A helical protein surface that mixes oily side chains with charged ones sets a binder two chemical problems at once. It has to cover the oily parts to shield them from water, and it has to offer partners to any charges it buries along the way. Here that surface belongs to tubulin-specific chaperone A from Meyerozyma, and the binder is a 92-residue miniprotein. All the structures and outcomes below come from computer modelling, so they are plausible predictions that no experiment has checked.

The target sequence is: MAPTKLEIKVNVVKRLLKESKLYDEEASDQEKALSDMKERHEDPYLIHKQEVLLKEAQMMITEIRKKVEDQRTNLAKYLDNYDGDEDTSEARALIGVN

The starting design is: SLLEELIRIIDNDDLRETKRDLRRFLERVEREYPGSRDPIIPFIIGIARYFLAMIAGADDIEDPEEAEIYNESVEILRERYKRQLEEFLRDQ

Structure prediction before any mutation:
């Protein structure tokens, strides 16, 4: 069964939120690993490469949050004009989440 | 080398093969280099684990618009990690 327009817009927001959580978790894991490496006085070149990986994960978090906000706005505009009969409760929860 | 192998694995467009190969790669590296002090090992494990985590959750995407977002995310990660691995390889 093909998804409706409402379902598509909801699934896009949910996908981006899921990806954002993955970046959050990896950045957290990399930050802990980096702290442990510094404490153990690991190879400075390796510490630097891990710092670059962490910085790139943090940049991705910033970029994905912008995409989430853009898609929340897109969903909110769609709901403003929505006159269908689908349940909109999940969609409305997604646009109210901070 | 391990760097070259990982580059080839993540550069493969067939994500089903990529997932399989990443799992095998991680298992082999963890088995063959336990507790290694080689600076390359934790670096490649991190990249492999993170790329695998990103691509593993997408088996059921039916919607083309959702798939496009997912595919863009995967391509961004592939390019960034390939660049990082190639820079590391060049620095050796």
């Amino acid at each position: 069964m093909a998804p409706t327009k409402l379902e598509i817009k909801v699934n896009v927001v949910k996908r981006l939120l899921k990806e954002s959580k993955l970046y959050d978790e990896e950045a957290s894991d990399q930050e802990k690993a980096l702290s442990d490496m510094k404490e153990r006085h690991e190879d400075p070149y390796l510490i630097h490469k891990q710092e670059v990986l962490l910085k790139e994960a943090q940049m991705m978090i910033t970029e994905i949050r912008k995409k989430v906000e853009d898609q929340r706005t897109n969903l909110a505009k769609y709901l403003d004009n929505y006159d269908g009969d689908e349940d909109t409760s999940e969609a409305r929860a997604l646009i109210g989440v901070n | 080398s391990l760097l070259e192998e990982l580059i080839r694995i993540i550069d493969n467009d067939d994500l089903r093969e990529t997932k399989r190969d990443l799992r095998r790669f991680l298992e082999r590296v963890e088995r063959e280099y336990p507790g290694s002090r080689d600076p390359i090992i934790p670096f490649i494990i991190g990249i492999a684990r993170y790329f695998l985590a990103m691509i593993a959750g997408a088996d059921d995407i039916e919607d083309p618009e959702e798939a496009e977002i997912y595919n863009e995310s995967v391509e961004i990660l592939r390019e960034r990690y390939k660049r990082q691995l190639e820079e590391f390889l060049r620095d050796q």

The binder faces the target mainly with its third and fourth helices and the loop between them. Every replacement is in the binder, and each variant is built from the best design so far and compared with it.

The first variant combines p.Phe43Met, p.Glu66Arg and p.Leu77Phe. In the starting design, Phe43 rests against the target's Leu53, Glu66 forms a salt bridge with its Arg15, and Leu77 lies against its Tyr23. Predicted affinity falls sharply, and the model cannot place the binder reliably. Putting an arginine opposite the target's Arg15 could turn attraction into repulsion, but the three effects cannot be separated.

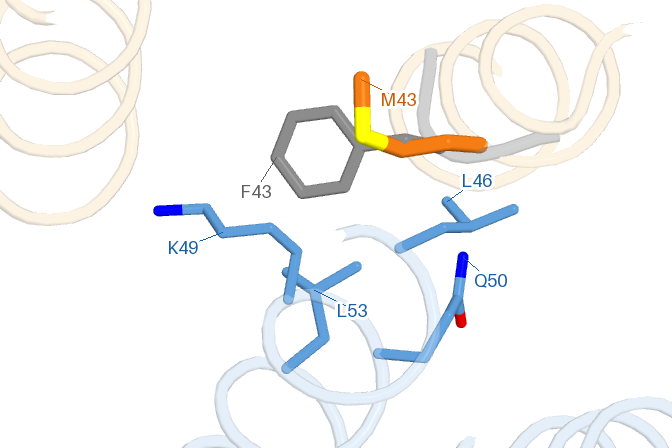
The p.Phe43Met site near target Leu46, Lys49, Gln50 and Leu53, with the variant overlaid on the earlier pose, the old side chain gray, the new one orange and target residues blue. In every panel, a dashed line is a polar contact in that particular model; the discussion ignores those that don't recur across predictions.

The replacement p.Arg49Trp alters a third-helix residue that only grazes the target's Asp29. This variant is a much poorer predicted binder, again without a trustworthy docked position. A bulky, neutral ring may be a bad match for a position that faces acidic target residues.

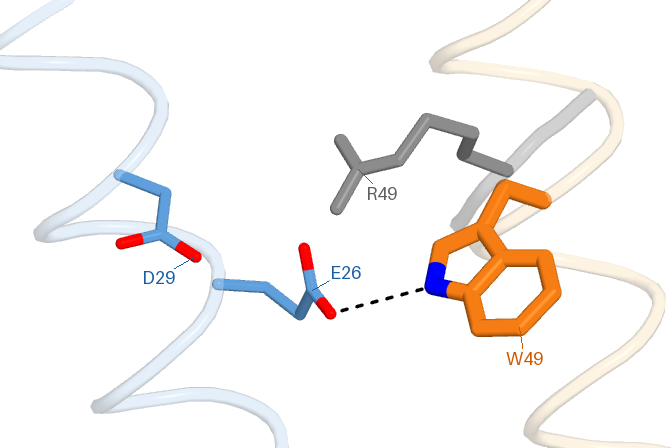
The p.Arg49Trp site with target Glu26 and Asp29.

In the fourth helix, p.Glu87Asp shortens a side chain that forms a salt bridge with the target's Lys49. Predicted affinity rises, and this becomes the best design so far. Asp87 itself makes only slight contact with that lysine, but the binder's Asp91 now pairs with it, and the binder's Tyr81 meets target Glu26. A few nonpolar contacts disappear elsewhere. The shorter acid may let its neighbours settle more favorably while keeping the region negative.

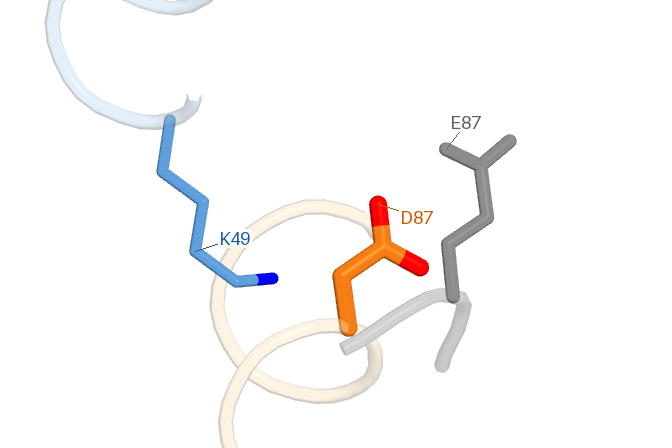
The p.Glu87Asp site with target Lys49.

The next variant adds p.Ala58Trp, p.Glu62Leu and p.Ile76Phe. Ala58 has no lasting contact with the target, Glu62 brushes the target's first three residues, and Ile76 sits against its Met60. The result is a far poorer predicted binder whose position shifts. Trp58 reaches target Arg15, Phe76 stays against Met60, and Leu62 finds no regular partner. The added bulk may displace the binder, though no single replacement can be blamed.

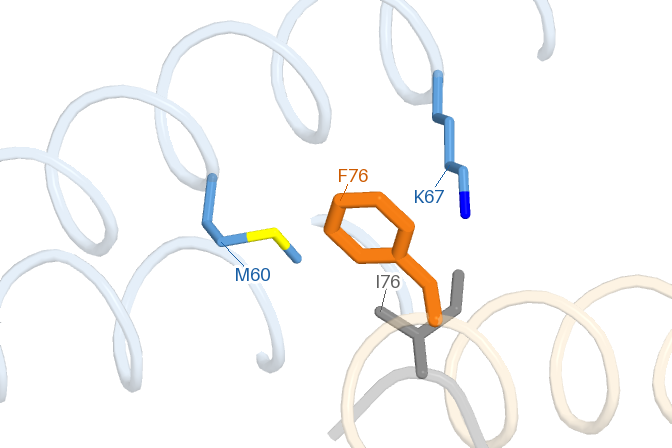
The p.Ile76Phe site with target Met60 and Lys67.

With p.Glu66Trp, the change is to a residue that touches the target's Val12 and pairs with its Arg15. Predicted affinity falls. The tryptophan spreads over target Asn11, Val12 and Arg15, and new polar contacts appear elsewhere, but its ring cannot form the salt bridge. The charge pair seems to be worth more than the extra coverage.

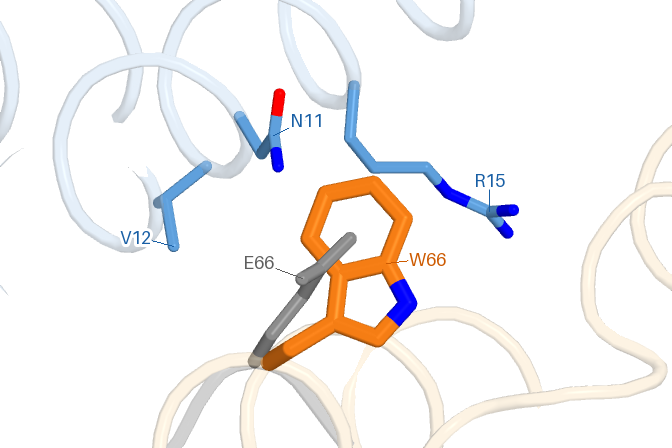
The p.Glu66Trp site with target Asn11, Val12 and Arg15.

Three fourth-helix replacements come together in p.Ile76Val, p.Arg80Glu and p.Asp91Gly. Ile76 and Arg80 both lean on the target's Met60, and Arg80 also pairs with its Glu26. Asp91 lies against and hydrogen-bonds to target Tyr45, besides pairing with target Lys49. Predicted affinity drops steeply, and the binder docks differently. None of the new residues keeps a consistent hold on the target. The charge reversal near Glu26 is a plausible contributor, but so are the two shortened side chains.

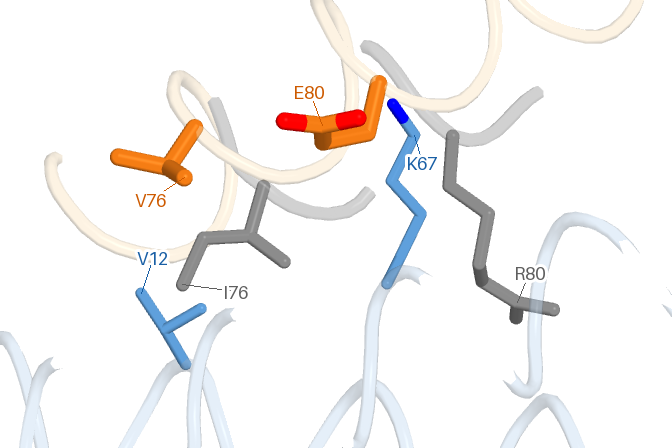
The p.Arg80Glu and p.Ile76Val sites with target Val12 and Lys67, with the old binder overlaid on the new pose.

Back in the third helix, p.Met54Asn replaces a side chain nestled among the target's Glu19, Leu22 and Tyr23. This is a much poorer predicted binder. Asparagine only skims those residues, and the binder's Tyr50 loses contact with target Asp29. A short, polar amide probably cannot fill the space that the long, oily methionine occupies.

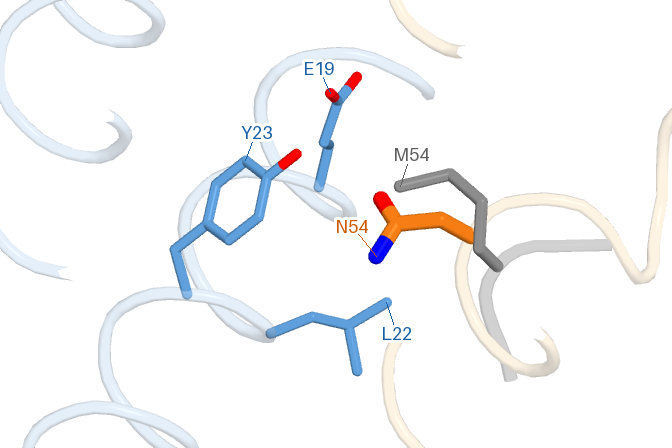
The p.Met54Asn site with target Glu19, Leu22 and Tyr23.

The loop replacement p.Glu62Met changes a residue in light contact with the target's Met1, Ala2 and Pro3. Predicted affinity is essentially unchanged, and the variant is not carried forward. Methionine grazes target Pro3 and Asn11, while other contacts come and go. This position seems too peripheral for an oily side chain to gain much.

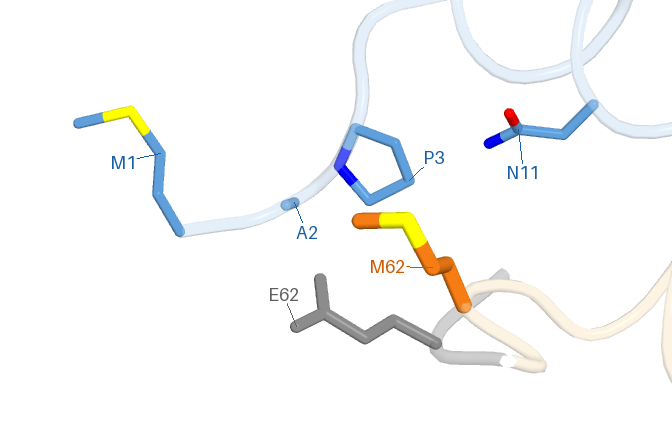
The p.Glu62Met site with target Met1, Ala2, Pro3 and Asn11.

In p.Phe88Ser, the original ring lies against the target's Lys49. The variant is a poorer predicted binder. Serine hardly reaches the lysine, and the binder's Arg80 moves from target Met60 to Glu56. Lysine has a long hydrocarbon stem beneath its charge, and covering that stem is probably part of what phenylalanine contributes.

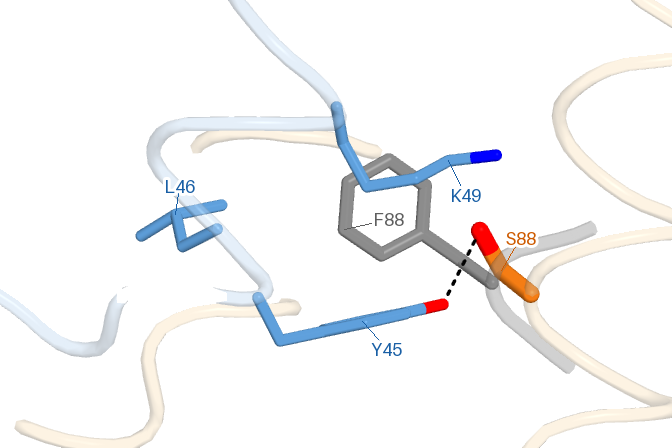
The p.Phe88Ser site with target Tyr45, Leu46 and Lys49.

The replacement p.Ala53Val adds two methyl groups to a residue that sits against the target's Leu22. Predicted affinity falls a long way. Valine still touches Leu22, and the binder even gains contacts elsewhere, so the contacts do not explain the loss. The space may be too tight for a branched side chain, and valine also favors helices less than alanine does.

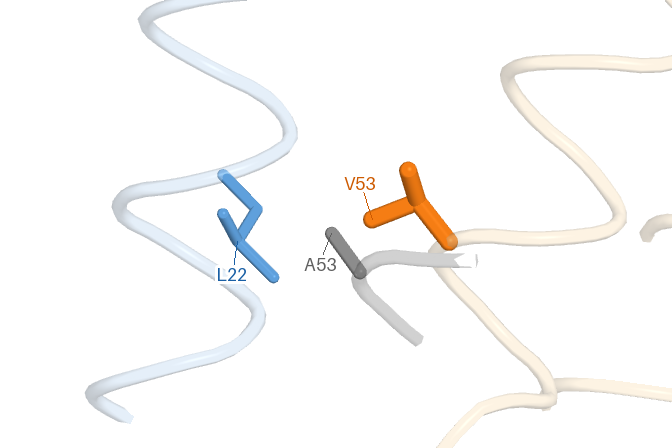
The p.Ala53Val site with target Leu22.

With p.Ile69Thr, the fourth helix changes where it meets the target's Val12. The variant is a far poorer predicted binder. Threonine makes no dependable contact, and more distant interactions lapse too, including the salt bridge from binder Asp91 to target Lys49. Being smaller and more polar, threonine probably leaves the oily patch around target Val12 and Leu16 poorly covered.

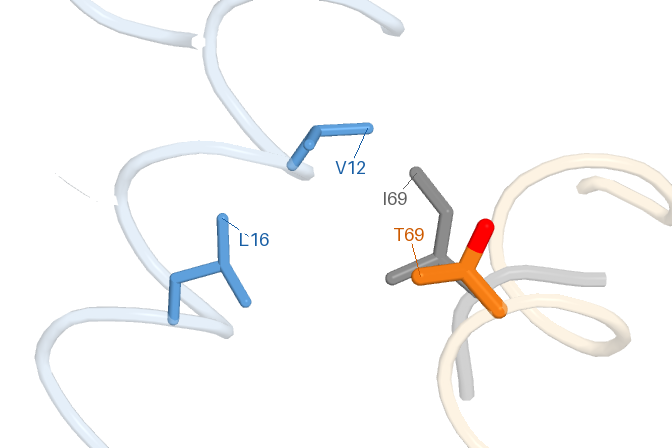
The p.Ile69Thr site with target Val12 and Leu16.

One helical turn along, p.Ser73His replaces a residue that hydrogen-bonds to the target's Glu19. Predicted affinity falls markedly. Yet histidine keeps that bond, adds one to target Tyr23, and presses against both residues and target Ile64. The ring may crowd a space suited to serine, a reminder that more contacts need not mean a better fit.

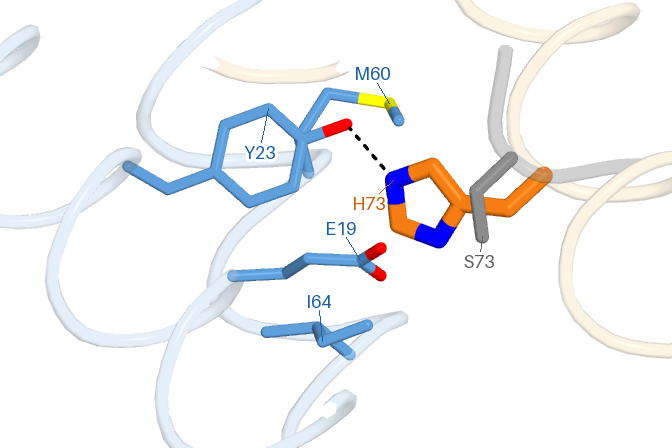
The p.Ser73His site with target Glu19, Tyr23, Met60 and Ile64.

The replacement p.Arg49Lys keeps the positive charge on a residue that, in the best design so far, has no persistent target contact. It gives a better predicted binder and is carried forward alongside p.Glu87Asp. The lysine has no persistent partner in this model either, although the binder's Ile69 gains contact with target Arg15 and Leu16. Local contacts leave the gain unexplained. Taken with the tryptophan result, it suggests that a slim, positive side chain suits the position.

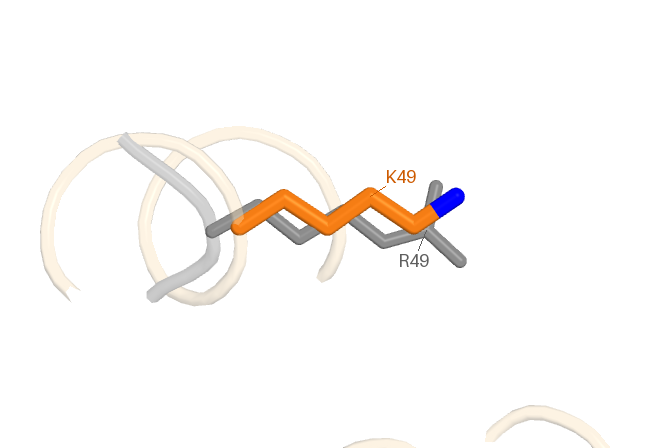
The p.Arg49Lys site, with no target residue near enough to be drawn.

The following variant brings together p.Pro39Phe, p.Phe43Leu and p.Glu62Lys. Pro39 brushes the target's Glu42 and Leu46, Phe43 rests on its Leu53, and Glu62 grazes its Met1. Predicted affinity rises, and all three join the best design so far. Phe39 lies against target Met37 and Leu46, while Leu43 only skims target Leu53 and Lys62 lightly touches target Pro3 and Asn11. Elsewhere, binder Asp60 pairs with target Arg15 and binder Glu65 reaches target Val12. The new oily contact at position 39 is an appealing explanation, but the credit belongs to the set.

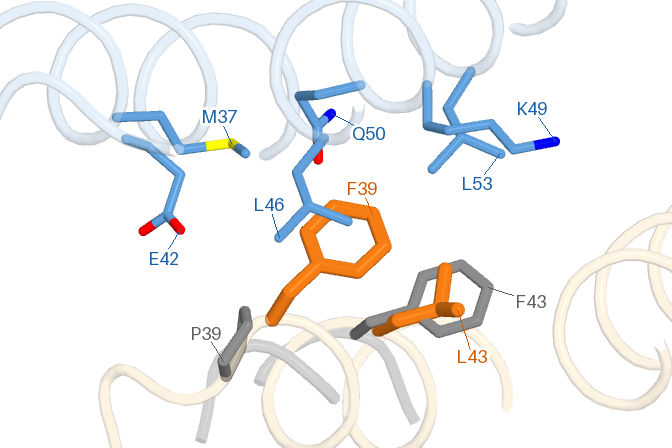
The p.Pro39Phe and p.Phe43Leu sites with target Met37, Glu42, Leu46, Lys49, Gln50 and Leu53.

Another combination is p.Glu65Lys, p.Asp87Lys and p.Phe88Trp. Glu65 lies against the target's Ile8 and Val12, Asp87 by now forms a salt bridge with its Lys49, and Phe88 covers its Lys49 and Leu53. This is a much poorer predicted binder, for which the model finds no convincing placement. Lysine facing lysine could be repulsive, although the other charge reversal and the larger ring may matter as well.

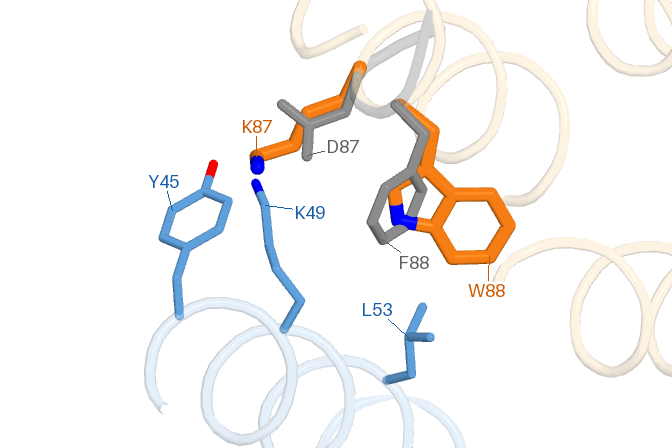
The p.Phe88Trp and p.Asp87Lys sites with target Tyr45, Lys49 and Leu53, with the variant overlaid on the earlier pose.

The replacement p.Leu77Ala trims a side chain that touches the target's Tyr23. Predicted affinity holds about level, and leucine is retained. Alanine loses the contact and several third-helix interactions lapse, while the binder's Tyr70 gains one with target Arg15. The leucine's contact appears dispensable, at least in this setting.

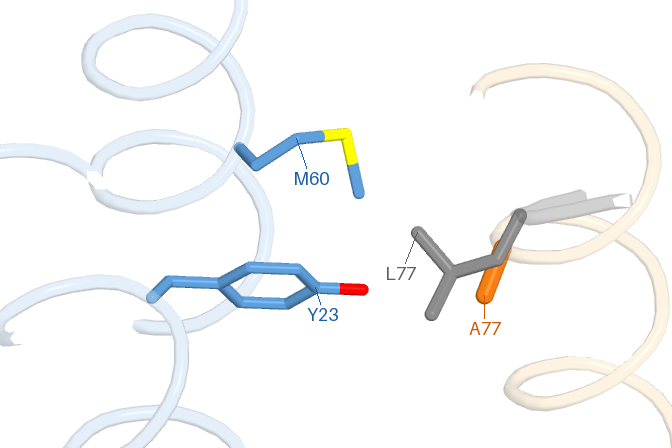
The p.Leu77Ala site with target Tyr23 and Met60.

In p.Arg37Lys, the change is to a loop residue with no regular partner on the target. The variant is a comparable predicted binder and is not kept. Lysine also stays clear of the target, though binder Asp63 gains a hydrogen bond to target Asn11. Little change is to be expected when a charge is preserved outside the interface.

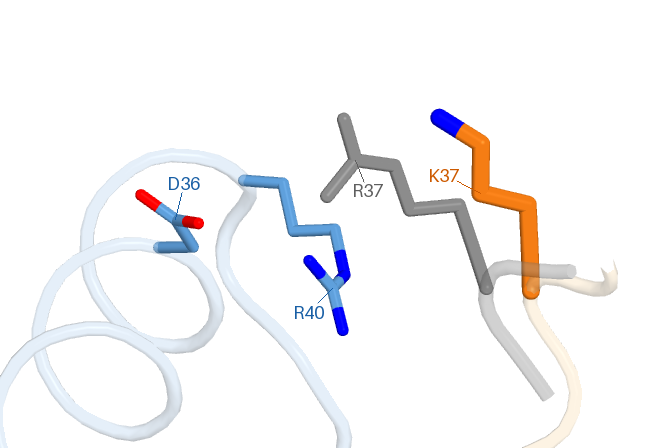
The p.Arg37Lys site with target Asp36 and Arg40.

The best design overall therefore carries p.Pro39Phe, p.Phe43Leu, p.Arg49Lys, p.Glu62Lys and p.Glu87Asp. It is a far better predicted binder than the starting design, and its interface is modelled with confidence.

Its sequence is: SLLEELIRIIDNDDLRETKRDLRRFLERVEREYPGSRDFIIPLIIGIAKYFLAMIAGADDIKDPEEAEIYNESVEILRERYKRQLEDFLRDQ

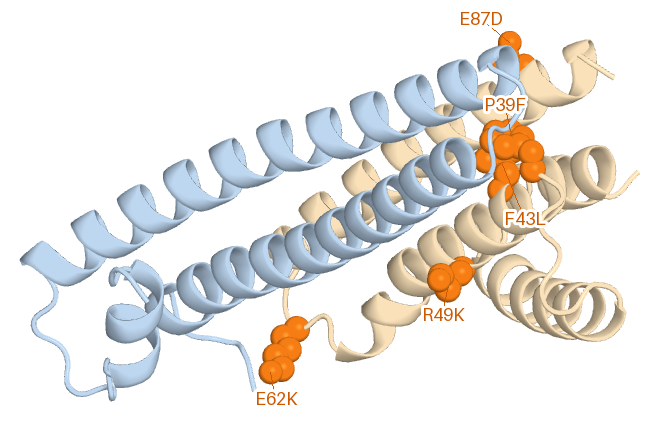
The final complex, with the target pale blue, the binder pale orange and the side chains that differ from the start shown as orange spheres.

For this target, the predictions favor close-fitting oily side chains along both helices. Binder Met54 fills the space by target Leu22 and Tyr23, Ile69 covers target Val12 and Leu16, and Phe88 lies over target Lys49 and Leu53. Binder Phe39 extends the coverage to target Met37 and Leu46, though its contribution is not isolated. Small residues are favored at binder positions 53 and 73, with alanine against target Leu22 and serine hydrogen-bonded to target Glu19.

The predictions also favor complementary charges. Binder Asp60 and Glu66 meet target Arg15, and binder Asp87 and Asp91 meet target Lys49. Binder Arg80 and Arg83 serve the acidic patch of target Glu26 and Glu56, and in the final model the binder's Lys49 pairs with target Asp29. Binder positions 37, 62 and 77 tolerate the single replacements tried. The changes to avoid, according to the models, are added bulk at binder positions 49, 53 and 73, small polar residues at 54, 69 and 88, trading the acid at 66 for a ring, and probably any charge placed opposite a like charge on the target.